Nanobody designs against an Fe2+/Zn2+ uptake regulation protein

The starting design is a 118-residue nanobody that sits against several helices and neighbouring loops of an Fe2+/Zn2+ uptake regulation protein, using its three CDR loops and part of its framework. Every structure and binding outcome here is computed, and none has been measured.

Target sequence: MWNVDEVLEKLKAKGYKLTSQRRAIIERLCGRKDHPTAEQLYNELKKDYPTISFATIYSTVQLLAELGYLQILTIDDKKSHFDPTPDMHAHFLCQGCGKLEDIEIIPEEAEKLKSLCAHRARIIEVFIYGLCPECDKG

Starting nanobody: QVKLEESGGGLVQAGGSLRLSCAASGSTSGINIMGWFRQAPGKEREFVADILLSRDSAYYADSVKGRFTIYRDNYKNTVYLQMNSLKPEDTAVYYCNAIDEDSEEEYWGQGTQVTVSS

Structure prediction before any mutation:
Amino acid sequence: MWNVDEVLEKLKAKGYKLTSQRRAIIERLCGRKDHPTAEQLYNELKKDYPTISFATIYSTVQLLAELGYLQILTIDDKKSHFDPTPDMHAHFLCQGCGKLEDIEIIPEEAEKLKSLCAHRARIIEVFIYGLCPECDKG
Amino acid sequence: QVKLEESGGGLVQAGGSLRLSCAASGSTSGINIMGWFRQAPGKEREFVADILLSRDSAYYADSVKGRFTIYRDNYKNTVYLQMNSLKPEDTAVYYCNAIDEDSEEEYWGQGTQVTVSS
Repeated sequence: MWNVDEVLEKLKAKGYKLTSQRRAIIERLCGRKDHPTAEQLYNELKKDYPTISFATIYSTVQLLAELGYLQILTIDDKKSHFDPTPDMHAHFLCQGCGKLEDIEIIPEEAEKLKSLCAHRARIIEVFIYGLCPECDKG
Repeated sequence: QVKLEESGGGLVQAGGSLRLSCAASGSTSGINIMGWFRQAPGKEREFVADILLSRDSAYYADSVKGRFTIYRDNYKNTVYLQMNSLKPEDTAVYYCNAIDEDSEEEYWGQGTQVTVSS
């Protein structure tokens, strides 16, 4: 789990302005396991930050992704989801109900995935599509 | 100190297009975000699109992605919303919004009516 103050210092060192809105976005994302969307973050933050904007949310998320603190998940073709978890893991999407779950990748499996590519992989994303037990006919 | 003036609303048939304009005047040098919200009768005001002026980075509500485009004039304090493939559910008063994040000031226009007939 990343340290919010360390992230803020790294952004400042890269010349980005640290507004109260950007700090709030970063703090709200830290440790999240529920894969929030921009709309969810906006609705959560608007109460305490009336001038929060979608542009500021997305620009902040993109900066975190560029620095490796967050993945922007495209597994759901209707909306982007944000995953601030730094460890490699897989994601499952139920095509019946839309359930989105994390699936652990242990270090041995992660090394096997990296070894499939003859080139130095910068990013590996594992997306699994199917039906959860409740949506599966059997 | 900042005044927002919307224009370009009107009546259009489903499938048609409109372009909204929002011109900002006054003490605009600190404005770094401009965008659009809309409010249909009996509903809450909802986000449509906005743009971070320093980077020309645009973002859209899911309901309008692929149909609407926000962009700015390079020489003016004006943003535009090109609305294509309009649907009756796009009928609303559209409000221009501008934000100075440094001073935490937010400005709203008076609104322009968009009506999409079936």

Numbering runs sequentially along each chain, without an antibody scheme. In the binder's CDR2, Asp50 lies against target Phe54 and Ala55 and hydrogen-bonds to their backbone, while Tyr59 rests on target Phe54 and Tyr58. Ile33 of CDR1 meets target Ser53 and Ala55. CDR3 brings Ile99 to target Thr51, and Glu101, Asp102 and Glu104 to target Thr56, Lys17 and Ser20, respectively. Framework Phe37 and Phe47 touch target Tyr42 and Phe54, and framework Asp62 sits near the like-charged target Glu39.

Each design is built from and compared with the best one so far, called the reference. Initially that is the starting design.

1. E104G removes the CDR3 side chain that hydrogen-bonds to target Ser20. Its predicted affinity, set against the reference, comes out about even, and the change is not kept. Gly104 only grazes target Thr19, and the binder shifts. Its Phe47 gains contact with target Tyr42 and its Arg55 hydrogen-bonds to target Gln62, while packing on target Ser53 and Thr51 and the bond to the target's Phe54 backbone are lost. The gains and losses may simply cancel.

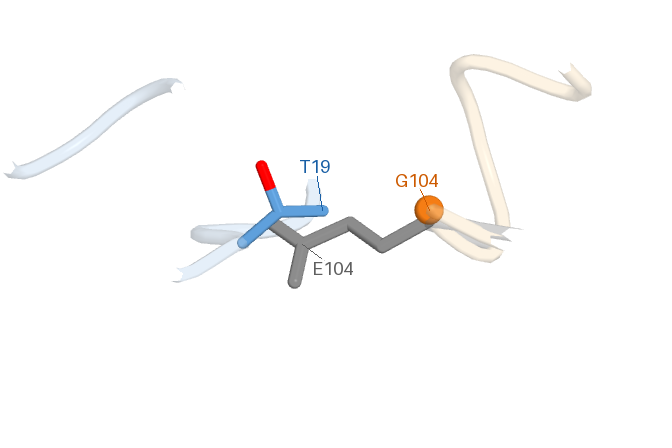
E104G near target Thr19, with the old binder laid onto the new pose, the old side chain gray, the new residue orange and target residues blue. Only one of the repeated predictions is pictured each time, with dashes for its possible hydrogen bonds; the description keeps to bonds found in a majority of the models.

2. E104I gives the same Ser20-bonding position a branched, nonpolar side chain. Following this change, the modelled complex shows impaired binding. No reliable pose emerges, so there are no new contacts to read. Since glycine is tolerated, the lost hydrogen bond seems an incomplete explanation, and isoleucine's bulk near the backbone may matter.

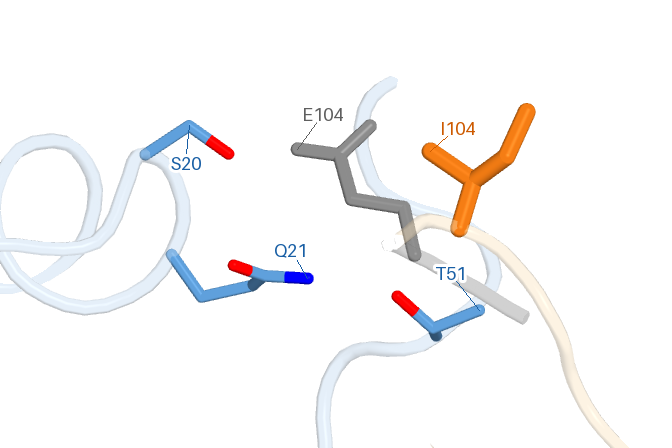
E104I laid onto the reference pose, with target Ser20, Gln21 and Thr51.

3. I33Y, D50W, Y59F and E101L alter all three CDRs. The first three replace residues covering target Ser53, Phe54, Ala55 and Tyr58, and the last replaces the hydrogen-bond partner of target Thr56. The thing to know about this set is that it is predicted to weaken the interaction. The binder's placement becomes uncertain. Larger rings and lost polar groups could both contribute, but no single change can be blamed.

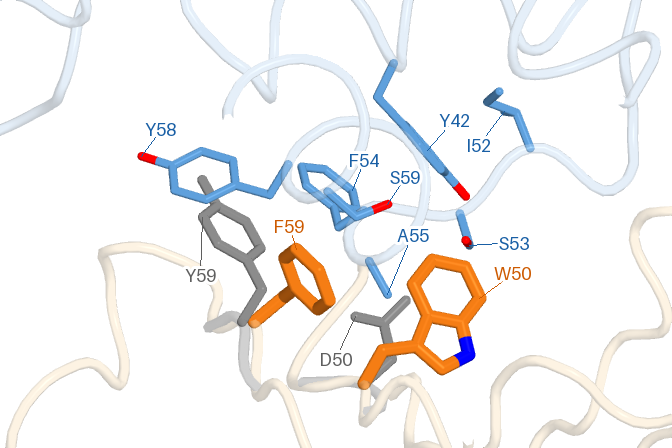
D50W and Y59F laid onto the reference pose, around target Phe54, Ala55 and Tyr58.

4. I51L and L52F change CDR2 residues that brush target Ala55, while I99N and D102L replace the CDR3 contact with target Thr51 and the salt bridge to target Lys17. Together they probably impair binding, according to the prediction. No dependable pose is found. Giving up the salt bridge is one plausible cost among the four changes.

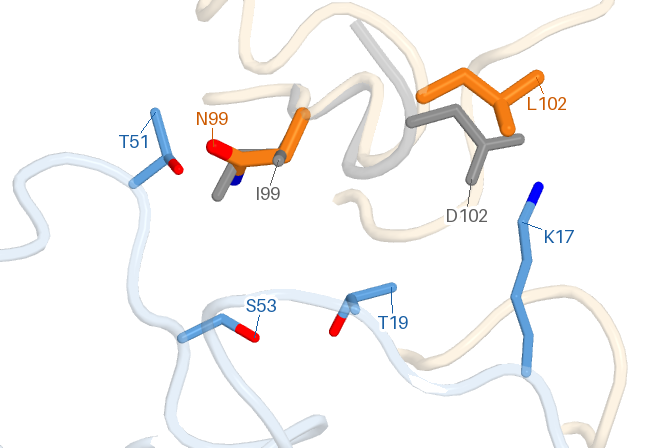
D102L and I99N laid onto the reference pose, near target Lys17 and Thr51.

5. D50N, I99V, E101Q and D102S neutralise three acids and shorten the residue beside target Thr51. The acids engage the target's Phe54 and Ala55 backbone, Thr56 and Lys17. Probably, this leaves the modelled binder holding the target less tightly. It has no well-defined placement. Carboxylates accept hydrogen bonds strongly and attract lysine, so the neutral replacements may be poorer partners.

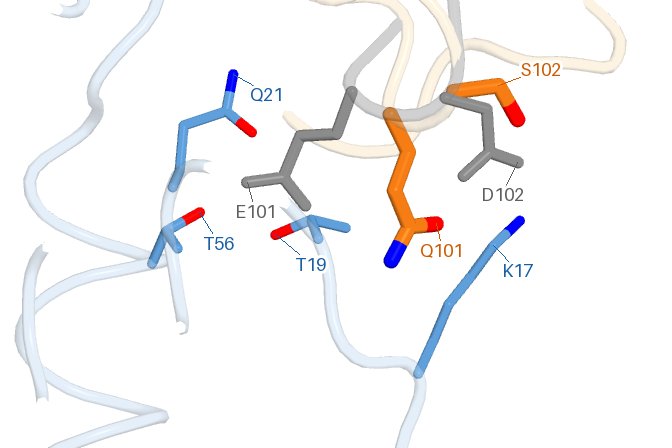
E101Q and D102S laid onto the reference pose, near target Lys17 and Thr56.

6. R55I, Y59R, E104S and E106L span CDR2 and CDR3. Binder Tyr59 rests on target Phe54 and Tyr58, and binder Glu104 bonds to target Ser20. The binder's Arg55 only skims target Tyr16, as its Glu106 does target Lys46, Pro50 and Thr51. By prediction, this mutant should bind less avidly than the reference. Its pose is unresolved. Losing the ring at position 59 may hurt, though the changes cannot be separated.

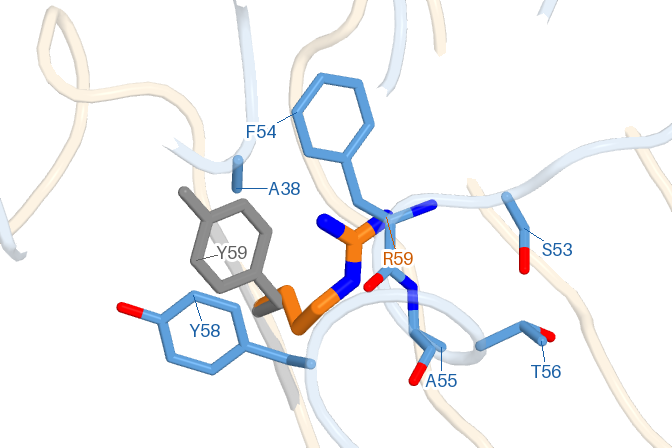
Y59R laid onto the reference pose, around target Ala38, Phe54 and Tyr58.

7. Y59M swaps the CDR2 ring on target Phe54 and Tyr58 for a flexible, nonpolar chain. Set against the reference, its computed affinity comes out behind. No trustworthy pose results. Hydrophobicity alone is apparently not enough here, and tyrosine's flat shape, its hydroxyl or both may count.

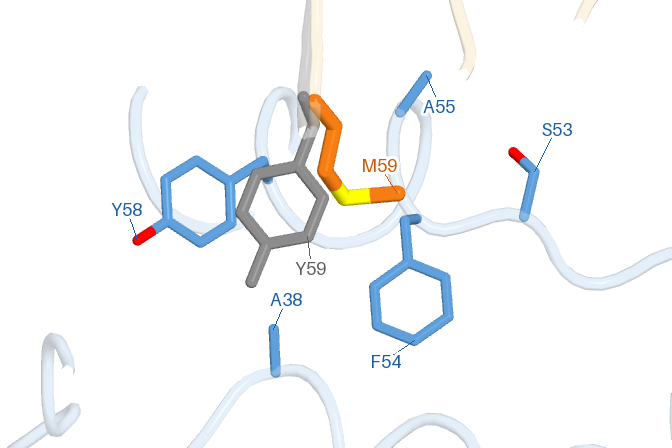
Y59M laid onto the reference pose, around target Phe54 and Tyr58.

8. D102N and E104Q turn two CDR3 acids, the partners of target Lys17 and Ser20, into amides. Following these changes, the complex shows impaired binding in the prediction. The binder cannot be placed with confidence. Amides keep nearly the same size, which points to charge or hydrogen-bonding pattern, without showing which position matters.

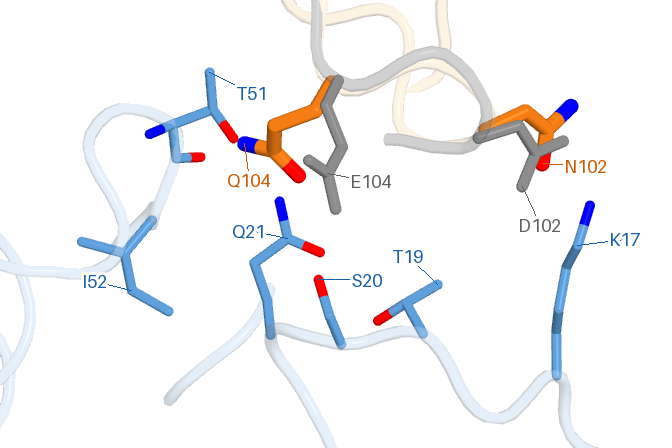
E104Q and D102N laid onto the reference pose, near target Lys17 and Ser20.

9. E104H puts an imidazole ring in place of the glutamate bonded to target Ser20. The thing to know is that it weakens the computed interaction. The pose is again uncertain. Read alongside glycine and isoleucine, this suggests that the position tolerates an absent side chain better than a differently shaped, bulky one.

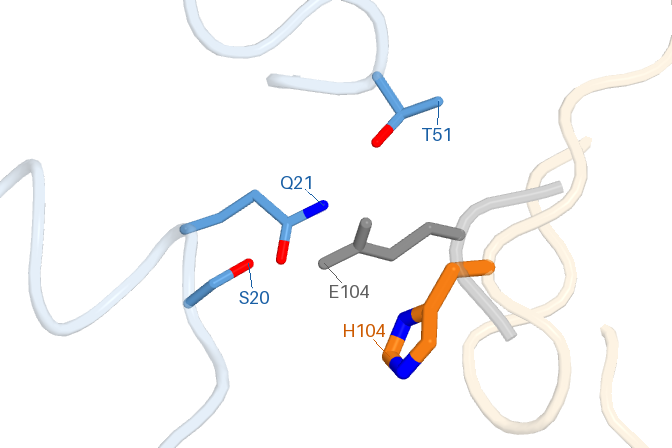
E104H laid onto the reference pose, with target Ser20, Gln21 and Thr51.

10. Y59F removes just the hydroxyl from the CDR2 ring lying on target Phe54 and Tyr58. As modelled, it probably impairs binding. No convincing pose is found. The hydroxyl therefore seems to matter, although it makes no hydrogen bond to the target in the reference, so those contacts do not explain the result.

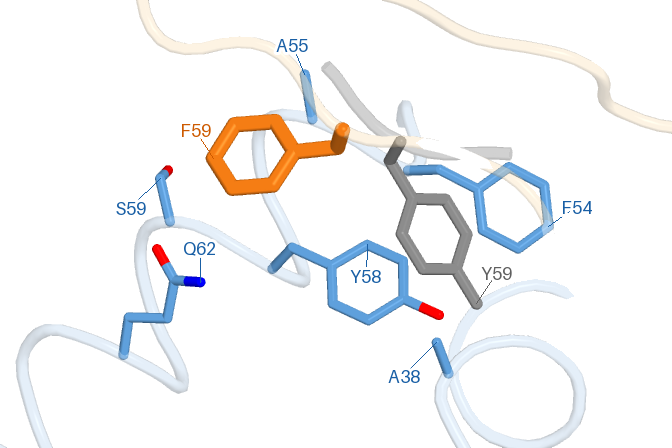
Y59F among target residues including Ala38, Phe54 and Tyr58.

11. R55L replaces a CDR2 arginine that only brushes target Tyr16. Probably, this leaves the binder gripping more tightly, the prediction says, and the design becomes the reference. Leu55 settles against target Tyr16, while framework Phe37 loses contact with target Tyr42. A compact, nonpolar side chain may suit this spot better than a long, charged one that is costly to take out of water.

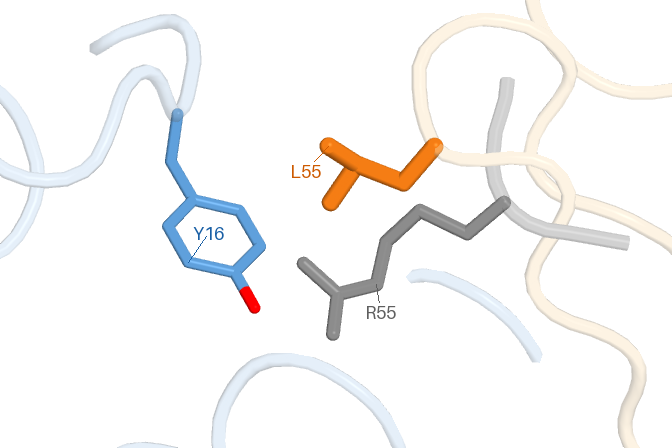
R55L beside target Tyr16.

12. L55I moves the branch point of the leucine now resting on target Tyr16. This mutant is expected to bind more avidly than the reference, and takes its place. Ile55 itself makes only glancing contact with target Ser59, but binder Tyr59 gains a hydrogen bond to target Glu39. The benefit may thus be indirect, through a small adjustment in how CDR2 sits.

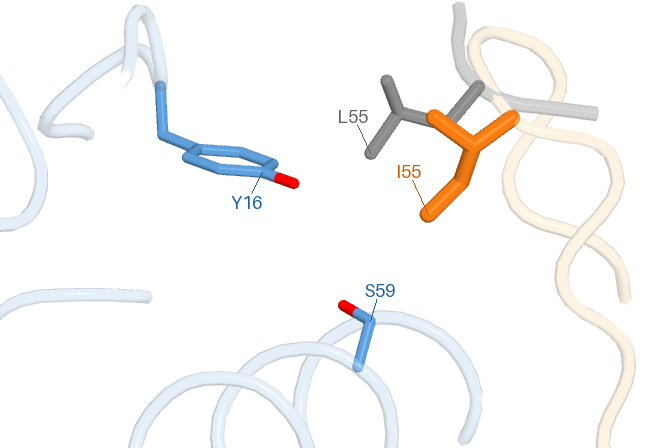
L55I with target Tyr16 and Ser59.

13. I33L makes the reverse isomer swap in CDR1, where isoleucine lies against target Ser53. Its predicted affinity comes out far behind that of the reference. There is no reliable pose to inspect. With size and polarity essentially unchanged, shape is the likely cause: this position may need a side chain that branches close to the backbone, at the beta carbon.

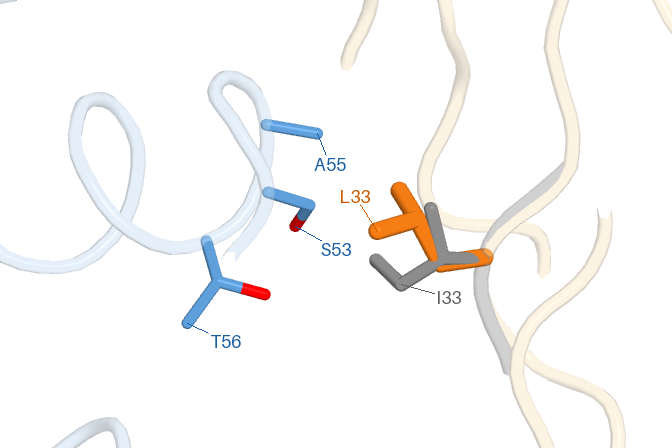
I33L laid onto the reference pose, with target Ser53, Ala55 and Thr56.

14. N32D changes a CDR1 residue with no steady target contact, and S57L a CDR2 serine that skims target Ala55, Ser59 and Gln62. Following the pair, the modelled complex shows improved binding, and both are carried forward. Asp32 forms a salt bridge with target Lys17, and Leu57 lies against target Tyr58 and Ser59. The charge pairing, the added packing or both could account for the gain.

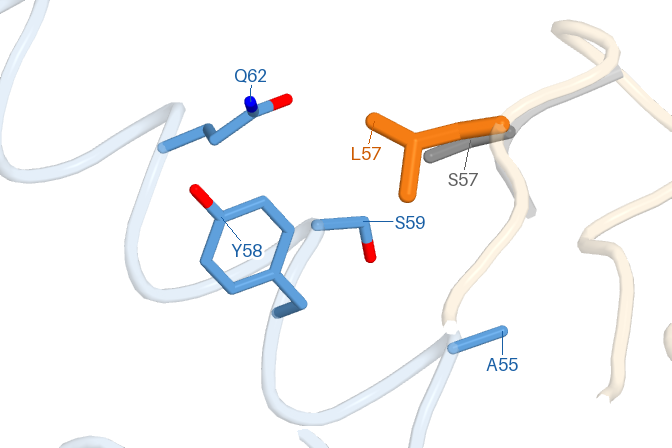
S57L with target Ala55, Tyr58, Ser59 and Gln62.

15. I33V, L52Y, I55L and E101D reach across all three CDRs. In the reference binder, Ile33 touches target Ser53, Leu52 grazes target Arg22, Ala55 and Ser59, Ile55 now has no steady partner, and Glu101 packs and hydrogen-bonds with target Gln21 and Thr56. The thing to know about this combination is that it strengthens the predicted interaction, so it becomes the reference. Tyr52 hydrogen-bonds to target Arg22 and covers target Ala55, Thr56 and Ser59. Val33 meets target Ser53 and Ala55, and Leu55 reaches target Leu63. Asp101 lies against target Thr19, Gln21 and Thr56, keeping the Thr56 hydrogen bond but not the backbone bond with Gln21. Elsewhere, binder Asp32 and Glu106 gain packing on target Lys17 and Thr51, and binder Leu57 trades target Tyr58 for Gln62. Tyrosine filling an underused space is an appealing explanation, but no change is tested alone.

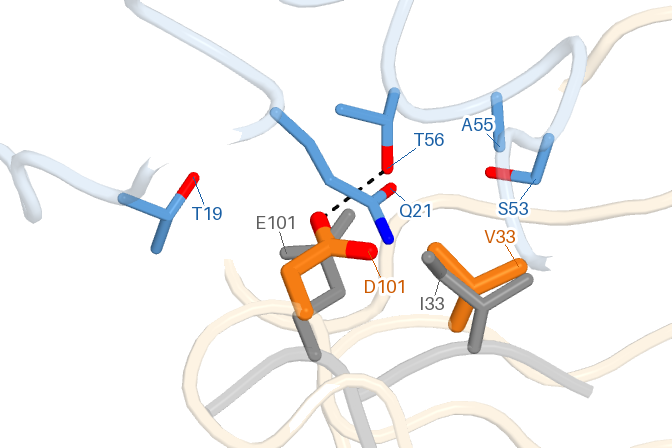
E101D and I33V with target Thr19, Gln21, Ser53, Ala55 and Thr56.

16. Y52Q, L55V, L57I and Y59W all fall in CDR2. The two tyrosines hydrogen-bond to target Arg22 and Glu39, and the leucines cover target Ser59, Gln62 and Leu63. By prediction, this mutant should bind far less avidly than the reference. Gln52 bonds to target Ser59 but lacks the ring's packing, and Val55 barely reaches that same serine. Ile57 meets target Tyr58 and Ser59, while Trp59 keeps its packing without the bond to target Glu39. CDR1 also loses its hold on target Lys17 and Ala55. These scattered losses probably add up.

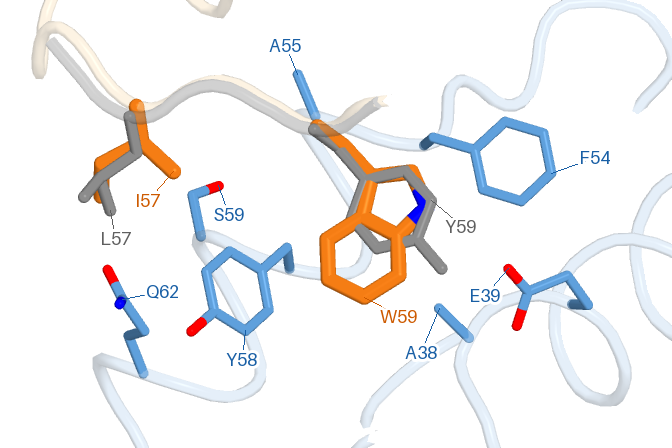
Y59W and L57I around target Glu39, Phe54, Tyr58 and Ser59.

17. Y52L, L57S and D101E restore three starting residues, and E104D shortens the acid bonded to target Ser20. The first three replace side chains covering much of the site, including target Gln21, Arg22, Thr56, Ser59 and Gln62. Set against the reference, the computed affinity comes out far behind. Leu52 only brushes target Ala55 and Ser59, and Ser57 has no lasting contact. Glu101 forms a salt bridge with target Arg22, Asp104 keeps the bond to target Ser20, and both touch target Thr19. Packing on target Lys17 and the bond to target Glu39 disappear. The new salt bridge seemingly cannot make up for these losses.

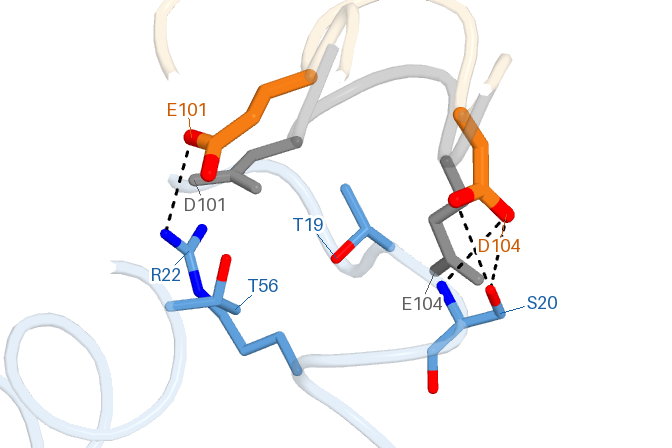
D101E and E104D with target Thr19, Ser20, Arg22 and Thr56, the old binder laid onto the new pose.

18. D32E lengthens the CDR1 acid paired with target Lys17, and Y52L removes the CDR2 tyrosine that bonds to target Arg22 and covers target Ala55, Thr56 and Ser59. Following both changes, the modelled complex shows greatly impaired binding. Each new residue only grazes those partners. Binder Val33 also loses target Ala55, and binder Asp101 loses its packing on target Gln21 and its bond to target Thr56. Every design that removes Tyr52 fares much worse, which suggests that it matters, though it is never removed alone.

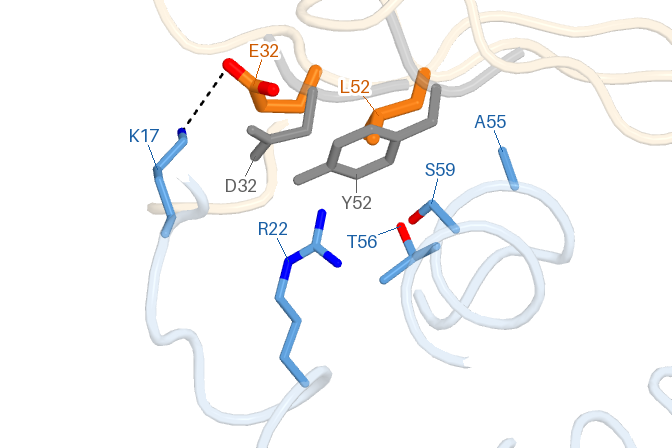
Y52L and D32E with target Lys17, Arg22, Ala55, Thr56 and Ser59.

The best overall is design 15, which carries N32D, I33V, L52Y, R55L, S57L and E101D. It is predicted to bind far better than the starting design, with moderate confidence in the modelled interface.

Final nanobody: QVKLEESGGGLVQAGGSLRLSCAASGSTSGIDVMGWFRQAPGKEREFVADIYLSLDLAYYADSVKGRFTIYRDNYKNTVYLQMNSLKPEDTAVYYCNAIDDDSEEEYWGQGTQVTVSS

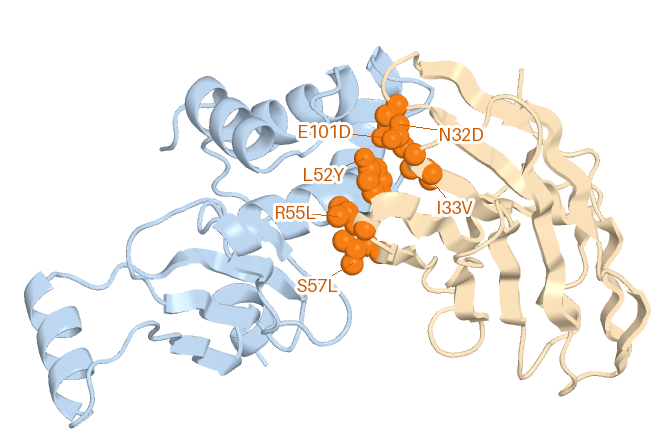
The whole final complex, with the target pale blue, the binder pale orange and the side chains that differ from the start as orange spheres.

The predictions favor a binder that covers the target helix from Phe54 to Leu63 with aromatic and nonpolar CDR2 side chains. Tyrosines at binder positions 52 and 59 combine packing with hydrogen bonds to target Arg22 and Glu39. Leucine at 57 and leucine or isoleucine at 55 suit the same loop, while binder Asp50 holds the helix backbone and framework Phe47 rests on target Phe54. Binder position 33 appears to prefer beta-branched valine or isoleucine.

Around that core, the predictions favor acids on the binder: Asp32 for target Lys17, Asp101 for target Thr56 and Glu104 for target Ser20, although glycine is tolerated at 104. They argue against leucine at binder position 33, methionine or phenylalanine at 59, and isoleucine or histidine at 104. Less certainly, because the evidence comes from combined changes, they also argue against neutralising several CDR3 acids at once or giving up the binder's Tyr52.